Fitting a minibinder to the UPF0122 protein KBH84_02965

This site on the Proteocatella UPF0122 protein KBH84_02965 poses a problem of mixed chemistry. A helical surface with exposed hydrophobic side chains lies beside a short, acidic turn. A binder has to cover the first while supplying polar partners for the second, since burying a carboxylate or backbone amide without a hydrogen bond is costly.

Target sequence: MEIDKFVHLNKLFILYKNLLTEKQSTILEYYFGEDLSLGEISDEMSVSRQAVFDTIKRCEGILFDYESKLGLFRKETEENQKLEKIMSILDEISKDYNLKDDRIDVIRDICKELSE

Starting binder, 93 residues: SEEELIRTLRELAKRNIMMVKTALLEAFRKGEKETALIIRRFLRDYYAARGPRGGQHAYILMKYIYNEAKDEEIRELAREVIELLEALAREAQ

A model of the two together, with the target as the first chain:
């Protein structure tokens, strides 16, 4: 579905934004961040719709290529899954043994900080 | 809590409004009705306050939810956002 591809590309854009040129980042910020159409971006930047389209398509390829080589999205996803599992296990232990220990809350807070 | 969710949505919107739309899609697919309705209302208010510029991908998302929703309240409220975005688009010319 096209919405899923769009969502994924936006996540990649957030991760790799600083590796794009300023023009590329600006166009993608309008496209993903402000939800502008090609025509609206064209008007905003005073470039043709075709130039906007070409830039977006090129950036999609660039973002996929960065992810294929660097894997930052995959790594972040894997780390968040592990942190969620840790927090789930902490909750189970607290429940199973009826523990009320501030150190458990400290660990949970650290996990939340790491997953932001 | 609803207050915590709204605060989170404001922070996401400051960074990138697509993150709020992503949160809506996830809540909808997980069947988290109350969460989805809160995020949908946030988006409606966001675009209503922002004016006629933008909204293309929000429109696509709302049409998807409208067509896929089995819950009548979710479907009806998605339609409300669709109508708002269509009205804003007509105003933008």
């Amino acid at each position: 579905m096209e919405i899923d591809k769009f969502v994924h590309l936006n996540k990649l854009f957030i991760l790799y934004k600083n590796l794009l040129t300023e023009k590329q980042s600006t166009i993608l910020e309008y496209y993903f961040g402000e939800d502008l159409s090609l025509g609206e971006i064209s008007d905003e930047m005073s470039v043709s719709r075709q130039a906007v389209f070409d830039t977006i398509k090129r950036c999609e390829g660039i973002l996929f290529d960065y992810e294929s080589k660097l894997g930052l999205f995959r790594k972040e996803t894997e780390e968040n899954q592990k942190l969620e599992k840790i927090m789930s296990i902490l909750d189970e232990i607290s429940k199973d043994y009826n523990l009320k220990d501030d150190r458990i809350d400290v660990i949970r807070d650290i996990c939340k900080e790491l997953s932001e | 809590s609803e207050e915590e969710l709204i605060r989170t949505l404001r922070e996401l919107a400051k960074r990138n409004i697509m993150m709020v739309k992503t949160a809506l899609l996830e809540a909808f697919r997980k069947g988290e009705k109350e969460t989805a309705l809160i995020i949908r209302r946030f988006l409606r208010d966001y675009y209503a306050a922002r004016g006629p510029r933008g909204g293309q991908h929000a429109y696509i998302l709302m049409k998807y939810i409208y067509n896929e929703a089995k819950d009548e309240e979710i479907r009806e409220l998605a339609r409300e956002v669709i109508e708002l975005l269509e009205a804003l688009a007509r105003e933008a010319q």

Every structure and binding outcome here is a computer prediction, and none is an experimental measurement. Each variant makes two swaps in the incumbent, the best binder so far, and is compared with it. Swapped residues always belong to the binder.

The first variant combines Met18His in helix 2 with Arg50Gln in helix 3. The modelled interaction gets much weaker, and the binder has no reliable placement. Met18 normally rests against target Phe6, Val7 and Asn10, while Arg50 hydrogen-bonds to the backbone of target Glu34. A rigid, polar histidine may suit that largely hydrophobic patch poorly, and glutamine lacks arginine's reach and charge.

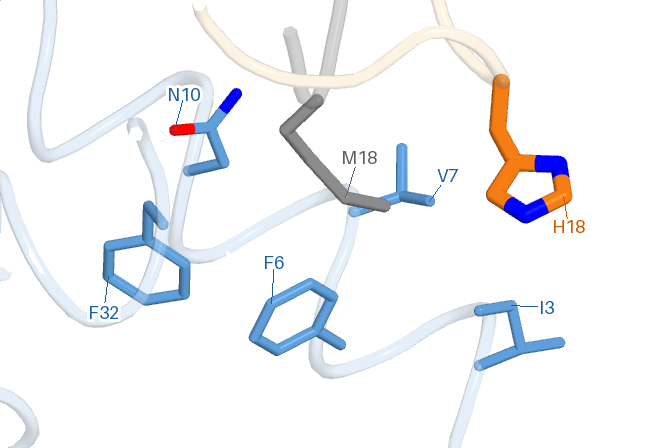
Met18His is overlaid on the incumbent's pose near target Phe6, Val7 and Asn10, with the old side chain gray, the new one orange and target residues blue. The close-ups each come from a single predicted structure, whose polar contacts are dashed; the text counts only contacts that most of the models share.

Arg50Lys with His57Tyr comes out far behind in the prediction, with no dependable pose. In the incumbent, His57 of helix 4 lies against target Phe6 and Tyr31 and hydrogen-bonds to target Asp35 through both ring and backbone. Tyrosine is longer and may not fit that arrangement. Lysine keeps the charge at 50 but loses arginine's broad hydrogen-bonding head.

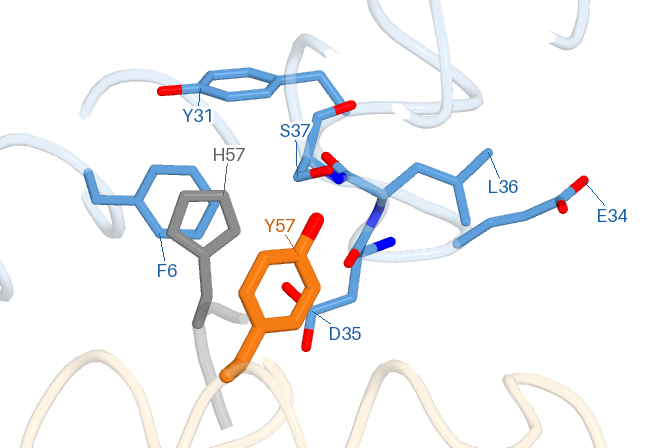
His57Tyr is overlaid on the incumbent's pose beside target Phe6, Tyr31 and Asp35.

Leu25Met and Tyr47Arg together are predicted to diminish binding sharply. Leu25 in helix 2 covers target Ile3, and Tyr47 in helix 3 hydrogen-bonds to target Asp35. Methionine remains hydrophobic and arginine could pair with aspartate, so both look chemically reasonable. The variant's position is too uncertain to show what is lost.

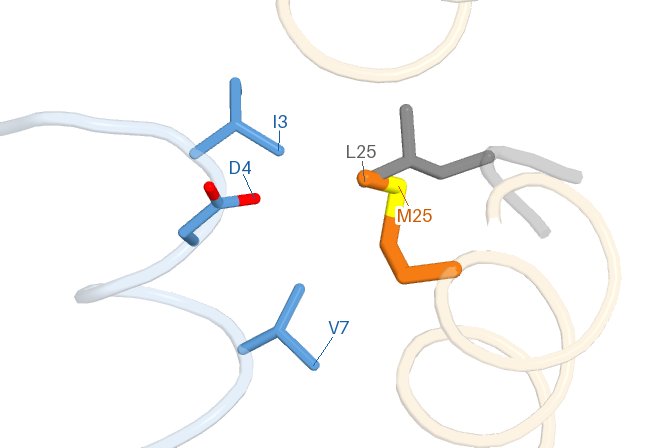
Leu25Met is shown with target Ile3, Asp4 and Val7.

With Gln56Gly and Tyr64Glu, both in helix 4, the modelled interaction is far weaker and the docking unresolved. Glycine removes the side chain that leans on target Ser37 and may loosen the start of the helix. Tyr64 has no consistent target contact in this incumbent, though glutamate adds negative charge to a binder facing an acidic site.

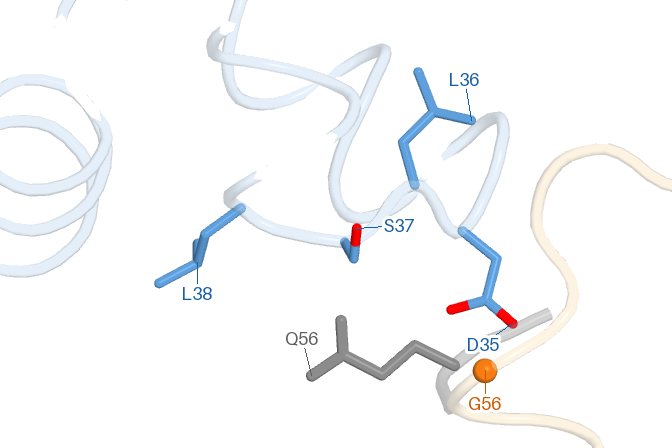
Gln56Gly is shown near target Asp35, Leu36 and Ser37.

Asn16Ser paired with Arg50Tyr falls far behind in the prediction and finds no settled pose. Asn16, in the loop before helix 2, hydrogen-bonds to target Asn10, which the shorter serine may not reach. Tyrosine puts a stiff, neutral ring in place of the arginine that meets the backbone of target Glu34.

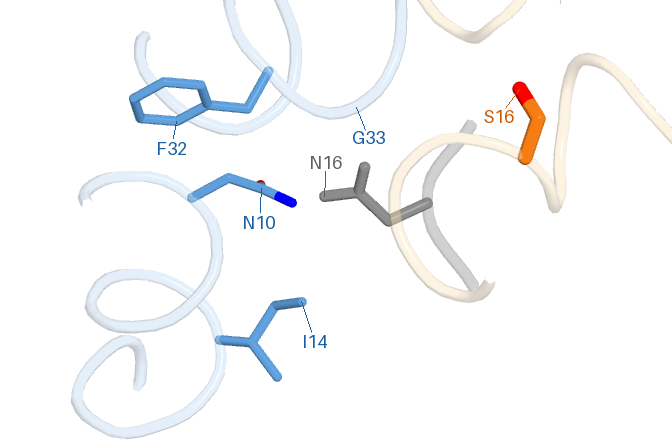
Asn16Ser is overlaid on the incumbent's pose near target Asn10 and Gly33.

The next variant, Asn16Asp with Gln56Ile, is predicted to diminish binding, and its placement is unclear. Aspartate keeps asparagine's shape but cannot donate a hydrogen bond to target Asn10. Isoleucine brings a branched, nonpolar group to the position beside target Ser37. Either mismatch could contribute.

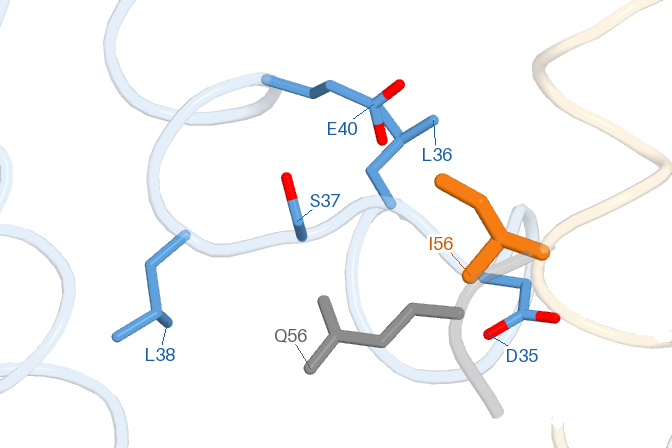
Gln56Ile is overlaid on the incumbent's pose beside target Leu36, Ser37 and Glu40.

When Arg44Tyr in helix 3 accompanies His57Phe, the modelled interaction gets much weaker and no trustworthy pose emerges. Arg44 has no regular partner on the target, which makes position 57 the likelier cause. Phenylalanine could still touch target Phe6 and Tyr31, but it has no ring nitrogen to offer target Asp35.

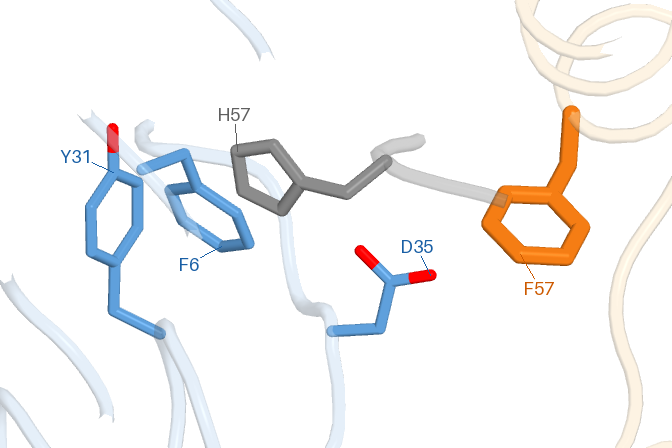
His57Phe is overlaid on the incumbent's pose among target Phe6, Tyr31 and Asp35.

Glu26Lys and Ala58Val leave the design far behind in the prediction, without a well-defined complex. Glu26 in helix 2 forms a salt bridge with target Lys11, so the swap sets like charges opposite each other. Ala58 in helix 4 hydrogen-bonds through its backbone to target Asp35, a close approach that valine's branching might obstruct.

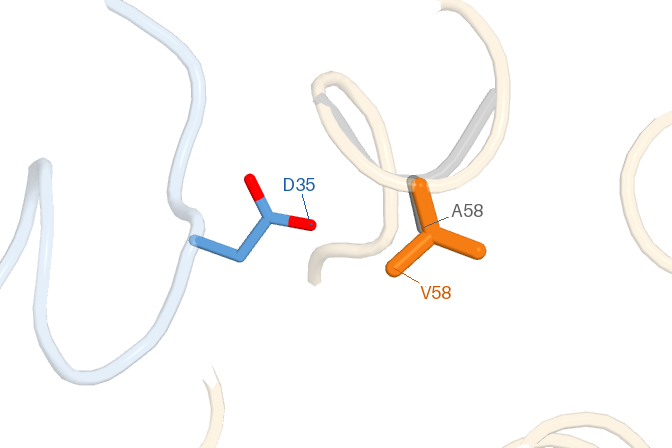
Ala58Val is shown with target Asp35.

A large drop in predicted binding follows Arg53Leu with Gln56Asn, and the pose becomes uncertain. Arg53, in the loop between helices 3 and 4, forms salt bridges with target Glu34 and Glu44 and lies against target Leu36. Leucine retains bulk while offering the acids nothing. Asparagine shortens the side chain that touches target Ser37.

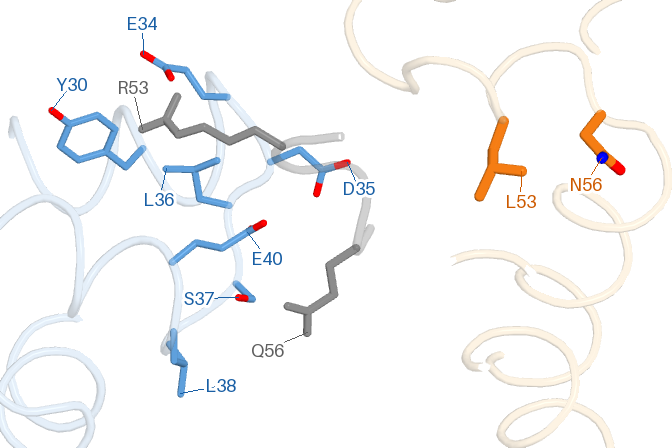
Arg53Leu and Gln56Asn are overlaid on the incumbent's pose near target Glu34, Leu36, Ser37 and Glu40.

Asn16Gln with Met19Phe comes out behind in the prediction, which cannot place the binder with assurance. Glutamine's extra carbon may misalign the amide that bonds to target Asn10. Met19 in helix 2 sits against target Ile14, where a rigid ring may adapt less readily than methionine.

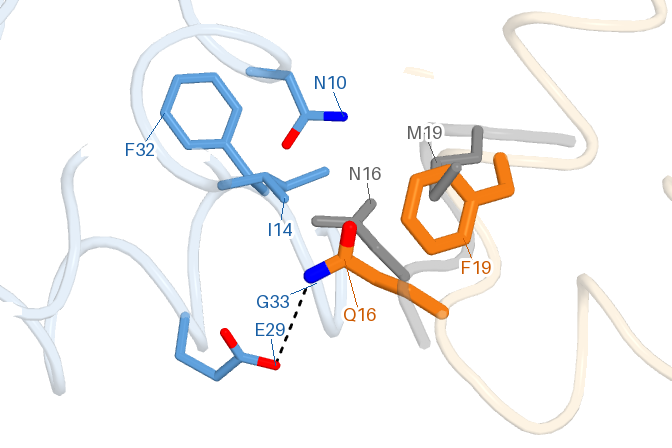
Asn16Gln and Met19Phe are shown with target Asn10 and Ile14.

For Arg53Tyr with Leu61Ser, the modelled interaction is much weaker and the arrangement of the chains doubtful. Tyrosine, like leucine, occupies space at 53 without forming salt bridges to target Glu34 and Glu44. Leu61 in helix 4 only grazes target Ile3, but a small, polar serine could also loosen the binder's own packing.

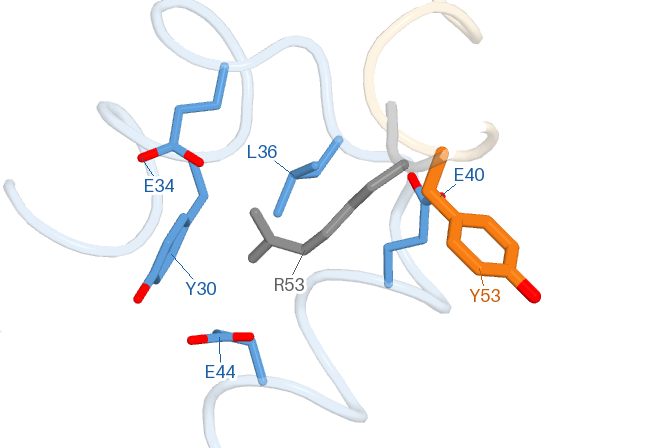
Arg53Tyr is overlaid on the incumbent's pose near target Glu34, Leu36 and Glu44.

His57Phe, now with Tyr64Phe, is predicted to diminish binding greatly and gives no reliable pose. The swap at 64 merely removes a hydroxyl from a residue without a steady target partner. Suspicion again falls on the lost bond between the histidine ring and target Asp35, although no variant changes His57 alone.

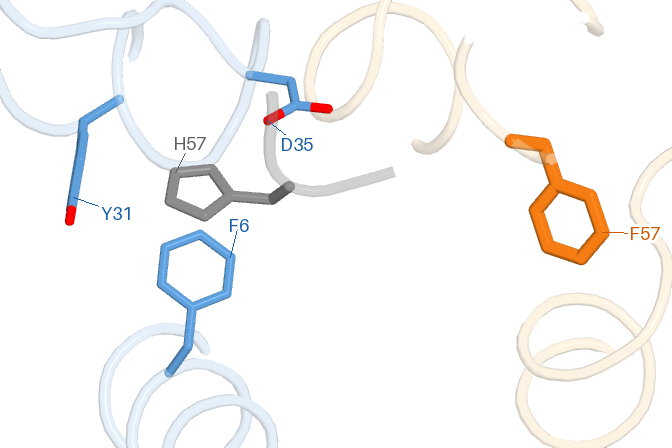
His57Phe is overlaid on the incumbent's pose with target Phe6, Tyr31 and Asp35.

Asn16Asp with Tyr47Phe ends up far behind in the prediction, its binding position undetermined. Phenylalanine lacks the hydroxyl that bonds to target Asp35, and aspartate alters the pairing with target Asn10. The drop is larger than with the earlier Asn16Asp variant, which suggests that the hydroxyl matters, though the backgrounds differ.

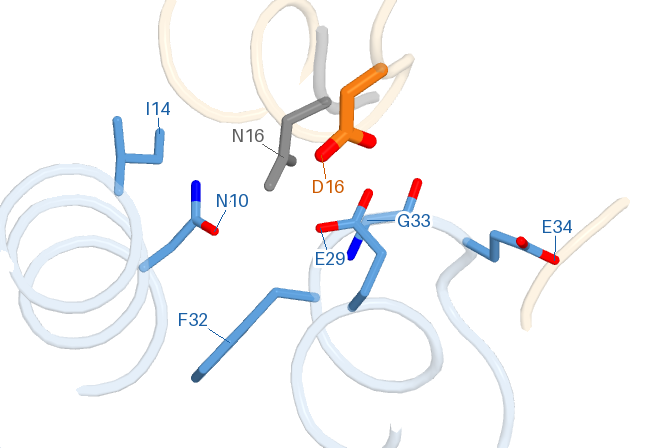
Asn16Asp is overlaid on the incumbent's pose near target Asn10, Gly33 and Glu34.

Ala49Lys in helix 3 with Arg53Gly is predicted to boost binding greatly, and this variant becomes the incumbent. Position 49 has no lasting target contact before or after. Gly53 gives up the salt bridges to target Glu34 and Glu44 and just brushes target Glu40. Elsewhere in the binder, Met18 now reaches target Phe32, Tyr47 presses against target Asp35, and Arg50 bonds to that aspartate's backbone.

The old salt bridges are therefore dispensable in this model. Glycine may let the loop settle in a way that leucine and tyrosine cannot, but the added charge of Lys49 could also help near an acidic surface. Both swaps are carried forward.

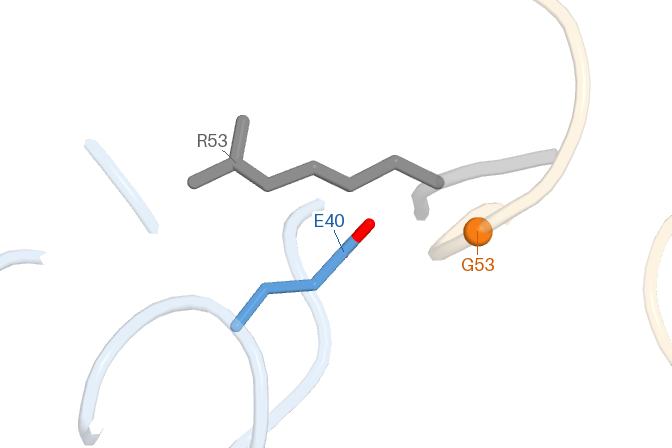
Arg53Gly is shown near target Glu40, with the previous binder overlaid on the new pose.

Leu9Ala in helix 1 with Gly54Arg in the loop comes out far behind the new incumbent in the prediction, with no clear pose. Gly54 bonds through its backbone to target Glu40, and arginine adds bulk and restricts the loop. Leu9 has no regular target contact, but shrinking it might weaken the binder's fold. This pair cannot separate the two possibilities.

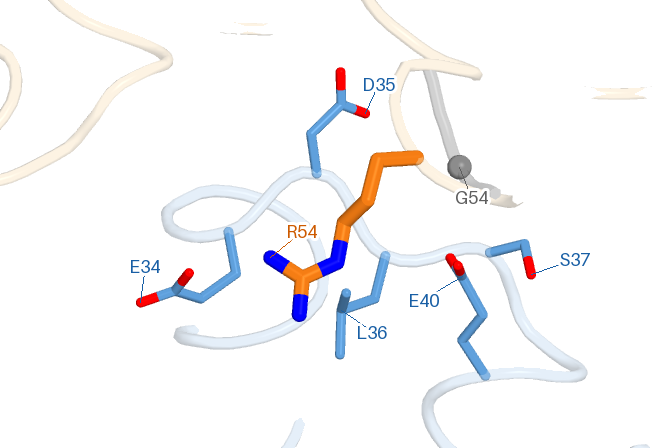
Gly54Arg is shown near target Glu34, Leu36 and Glu40.

With Lys21Leu in helix 2 and Gly54Arg, the modelled interaction gets much stronger, and both swaps pass into a new incumbent. Leu21 only skims target Asp35, where lysine made a salt bridge. Arg54 exchanges the bond to target Glu40 for a salt bridge and a hydrogen bond to the backbone of target Glu34, and it lies against target Leu36. The binder's Gly53 gains backbone hydrogen bonds to target Ser37, and its Ile17 closes against target Gly33, while Arg50 loses its bonds to the target backbone.

Arg54 appears to take over part of the old role of Arg53, with the neighboring glycine free to approach the target. Gly54Arg has now appeared in both a large predicted loss and a large predicted gain, so its partner swap matters. Leu9Ala may be harmful, Lys21Leu helpful, or both.

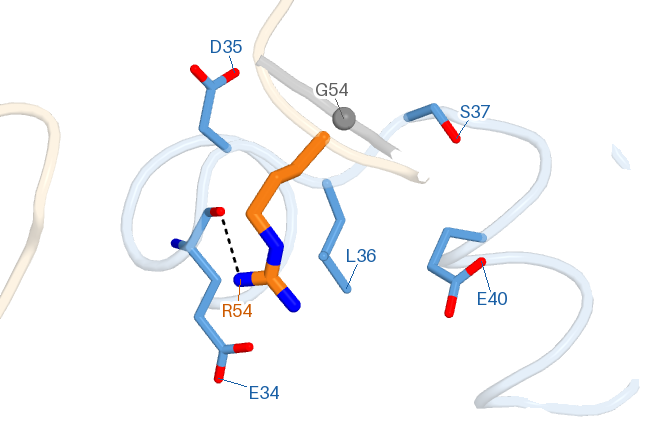
Gly54Arg is shown with target Glu34, Asp35, Leu36 and Ser37.

Ile17Tyr and Met18Asn, neighbors in helix 2, are predicted to diminish binding steeply. Tyr17 keeps the backbone bond to target Gly33 but loses isoleucine's packing against target Gly33, Glu34 and Asp35. Asn18 still touches target Phe6 and Phe32 and bonds to the latter's backbone, yet no longer covers target Val7 or Asn10. The binder's Leu25 also leaves target Ile3, and its Gly53 loses the bond to the backbone of target Ser37. Poorer packing here seems to loosen the wider interface.

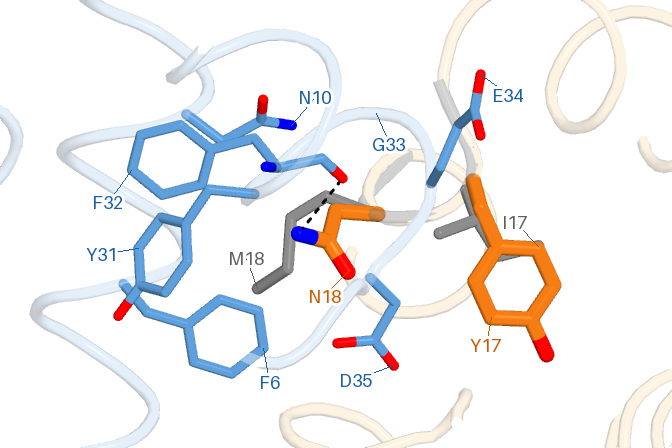
Ile17Tyr and Met18Asn are shown with target Phe6, Phe32, Gly33 and Asp35.

Gly53Asn with Leu61Trp makes the modelled interaction far weaker. Asn53 touches target Glu40 but loses glycine's hydrogen bonds to target Ser37. Trp61 extends leucine's contact with target Ile3 to Phe6 and Val7. The binder's Met18 and His57 pick up new contacts, but Met18 loses target Val7 and its backbone bond to target Phe32, and Leu25 loses target Ile3. The large ring may displace helix 2, while asparagine may disturb the loop.

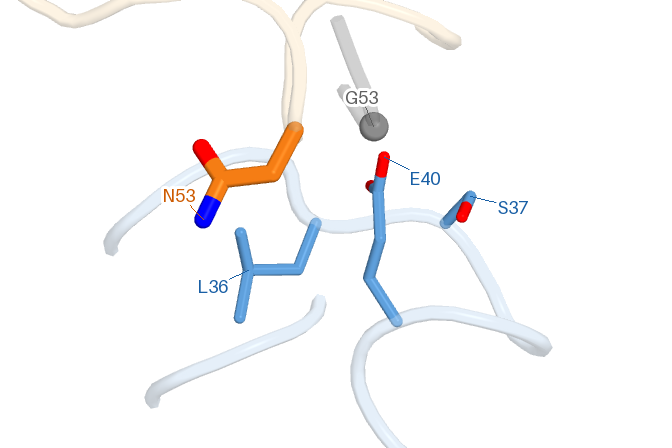
Gly53Asn is shown with target Leu36, Ser37 and Glu40.

The best design overall carries Lys21Leu, Ala49Lys, Arg53Gly and Gly54Arg. It comes out far ahead of the starting binder in the prediction, with a confidently modelled interface.

Final sequence: SEEELIRTLRELAKRNIMMVLTALLEAFRKGEKETALIIRRFLRDYYAKRGPGRGQHAYILMKYIYNEAKDEEIRELAREVIELLEALAREAQ

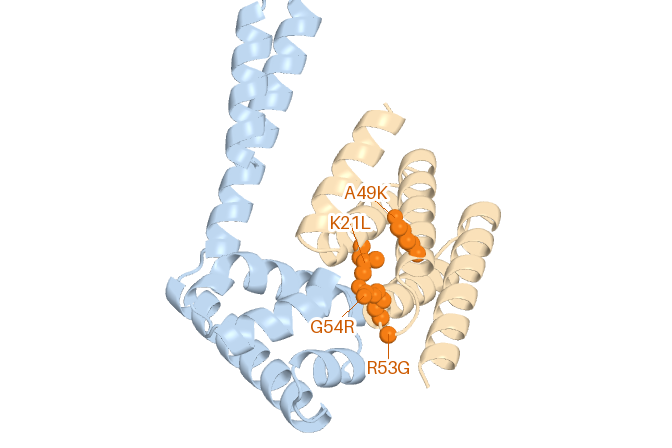
The final complex has the target in pale blue, the binder in pale orange and the side chains that differ from the start as orange spheres.

For the target's hydrophobic surface, the predictions favor nonpolar binder side chains that fit together without crowding. Met18 covers target Phe6, Val7 and Phe32, Met19 meets target Ile14, and Leu25, Ile60, Leu61 and Tyr64 surround target Ile3. At the margins, the binder's Asn16 bonds to target Asn10 and its Arg29 pairs with target Asp4.

At the acidic turn, the predictions favor well-placed hydrogen bonds, many from the backbone. Target Asp35 is held by the binder's Tyr47 hydroxyl, the His57 ring and the backbone of residues 55 to 58. The binder's Ile17 fits against target Gly33, its Gly53 bonds to target Ser37, and its Arg54 supplies positive charge for target Glu34.

Because every swap comes paired, the cautions are inferences. The predictions argue against polar residues at binder position 18, large rings at 17 and 61, leucine, tyrosine or asparagine at 53, and replacing Asn16, Tyr47 or His57. They favor close backbone pairing and snug packing, even at the cost of some salt bridges.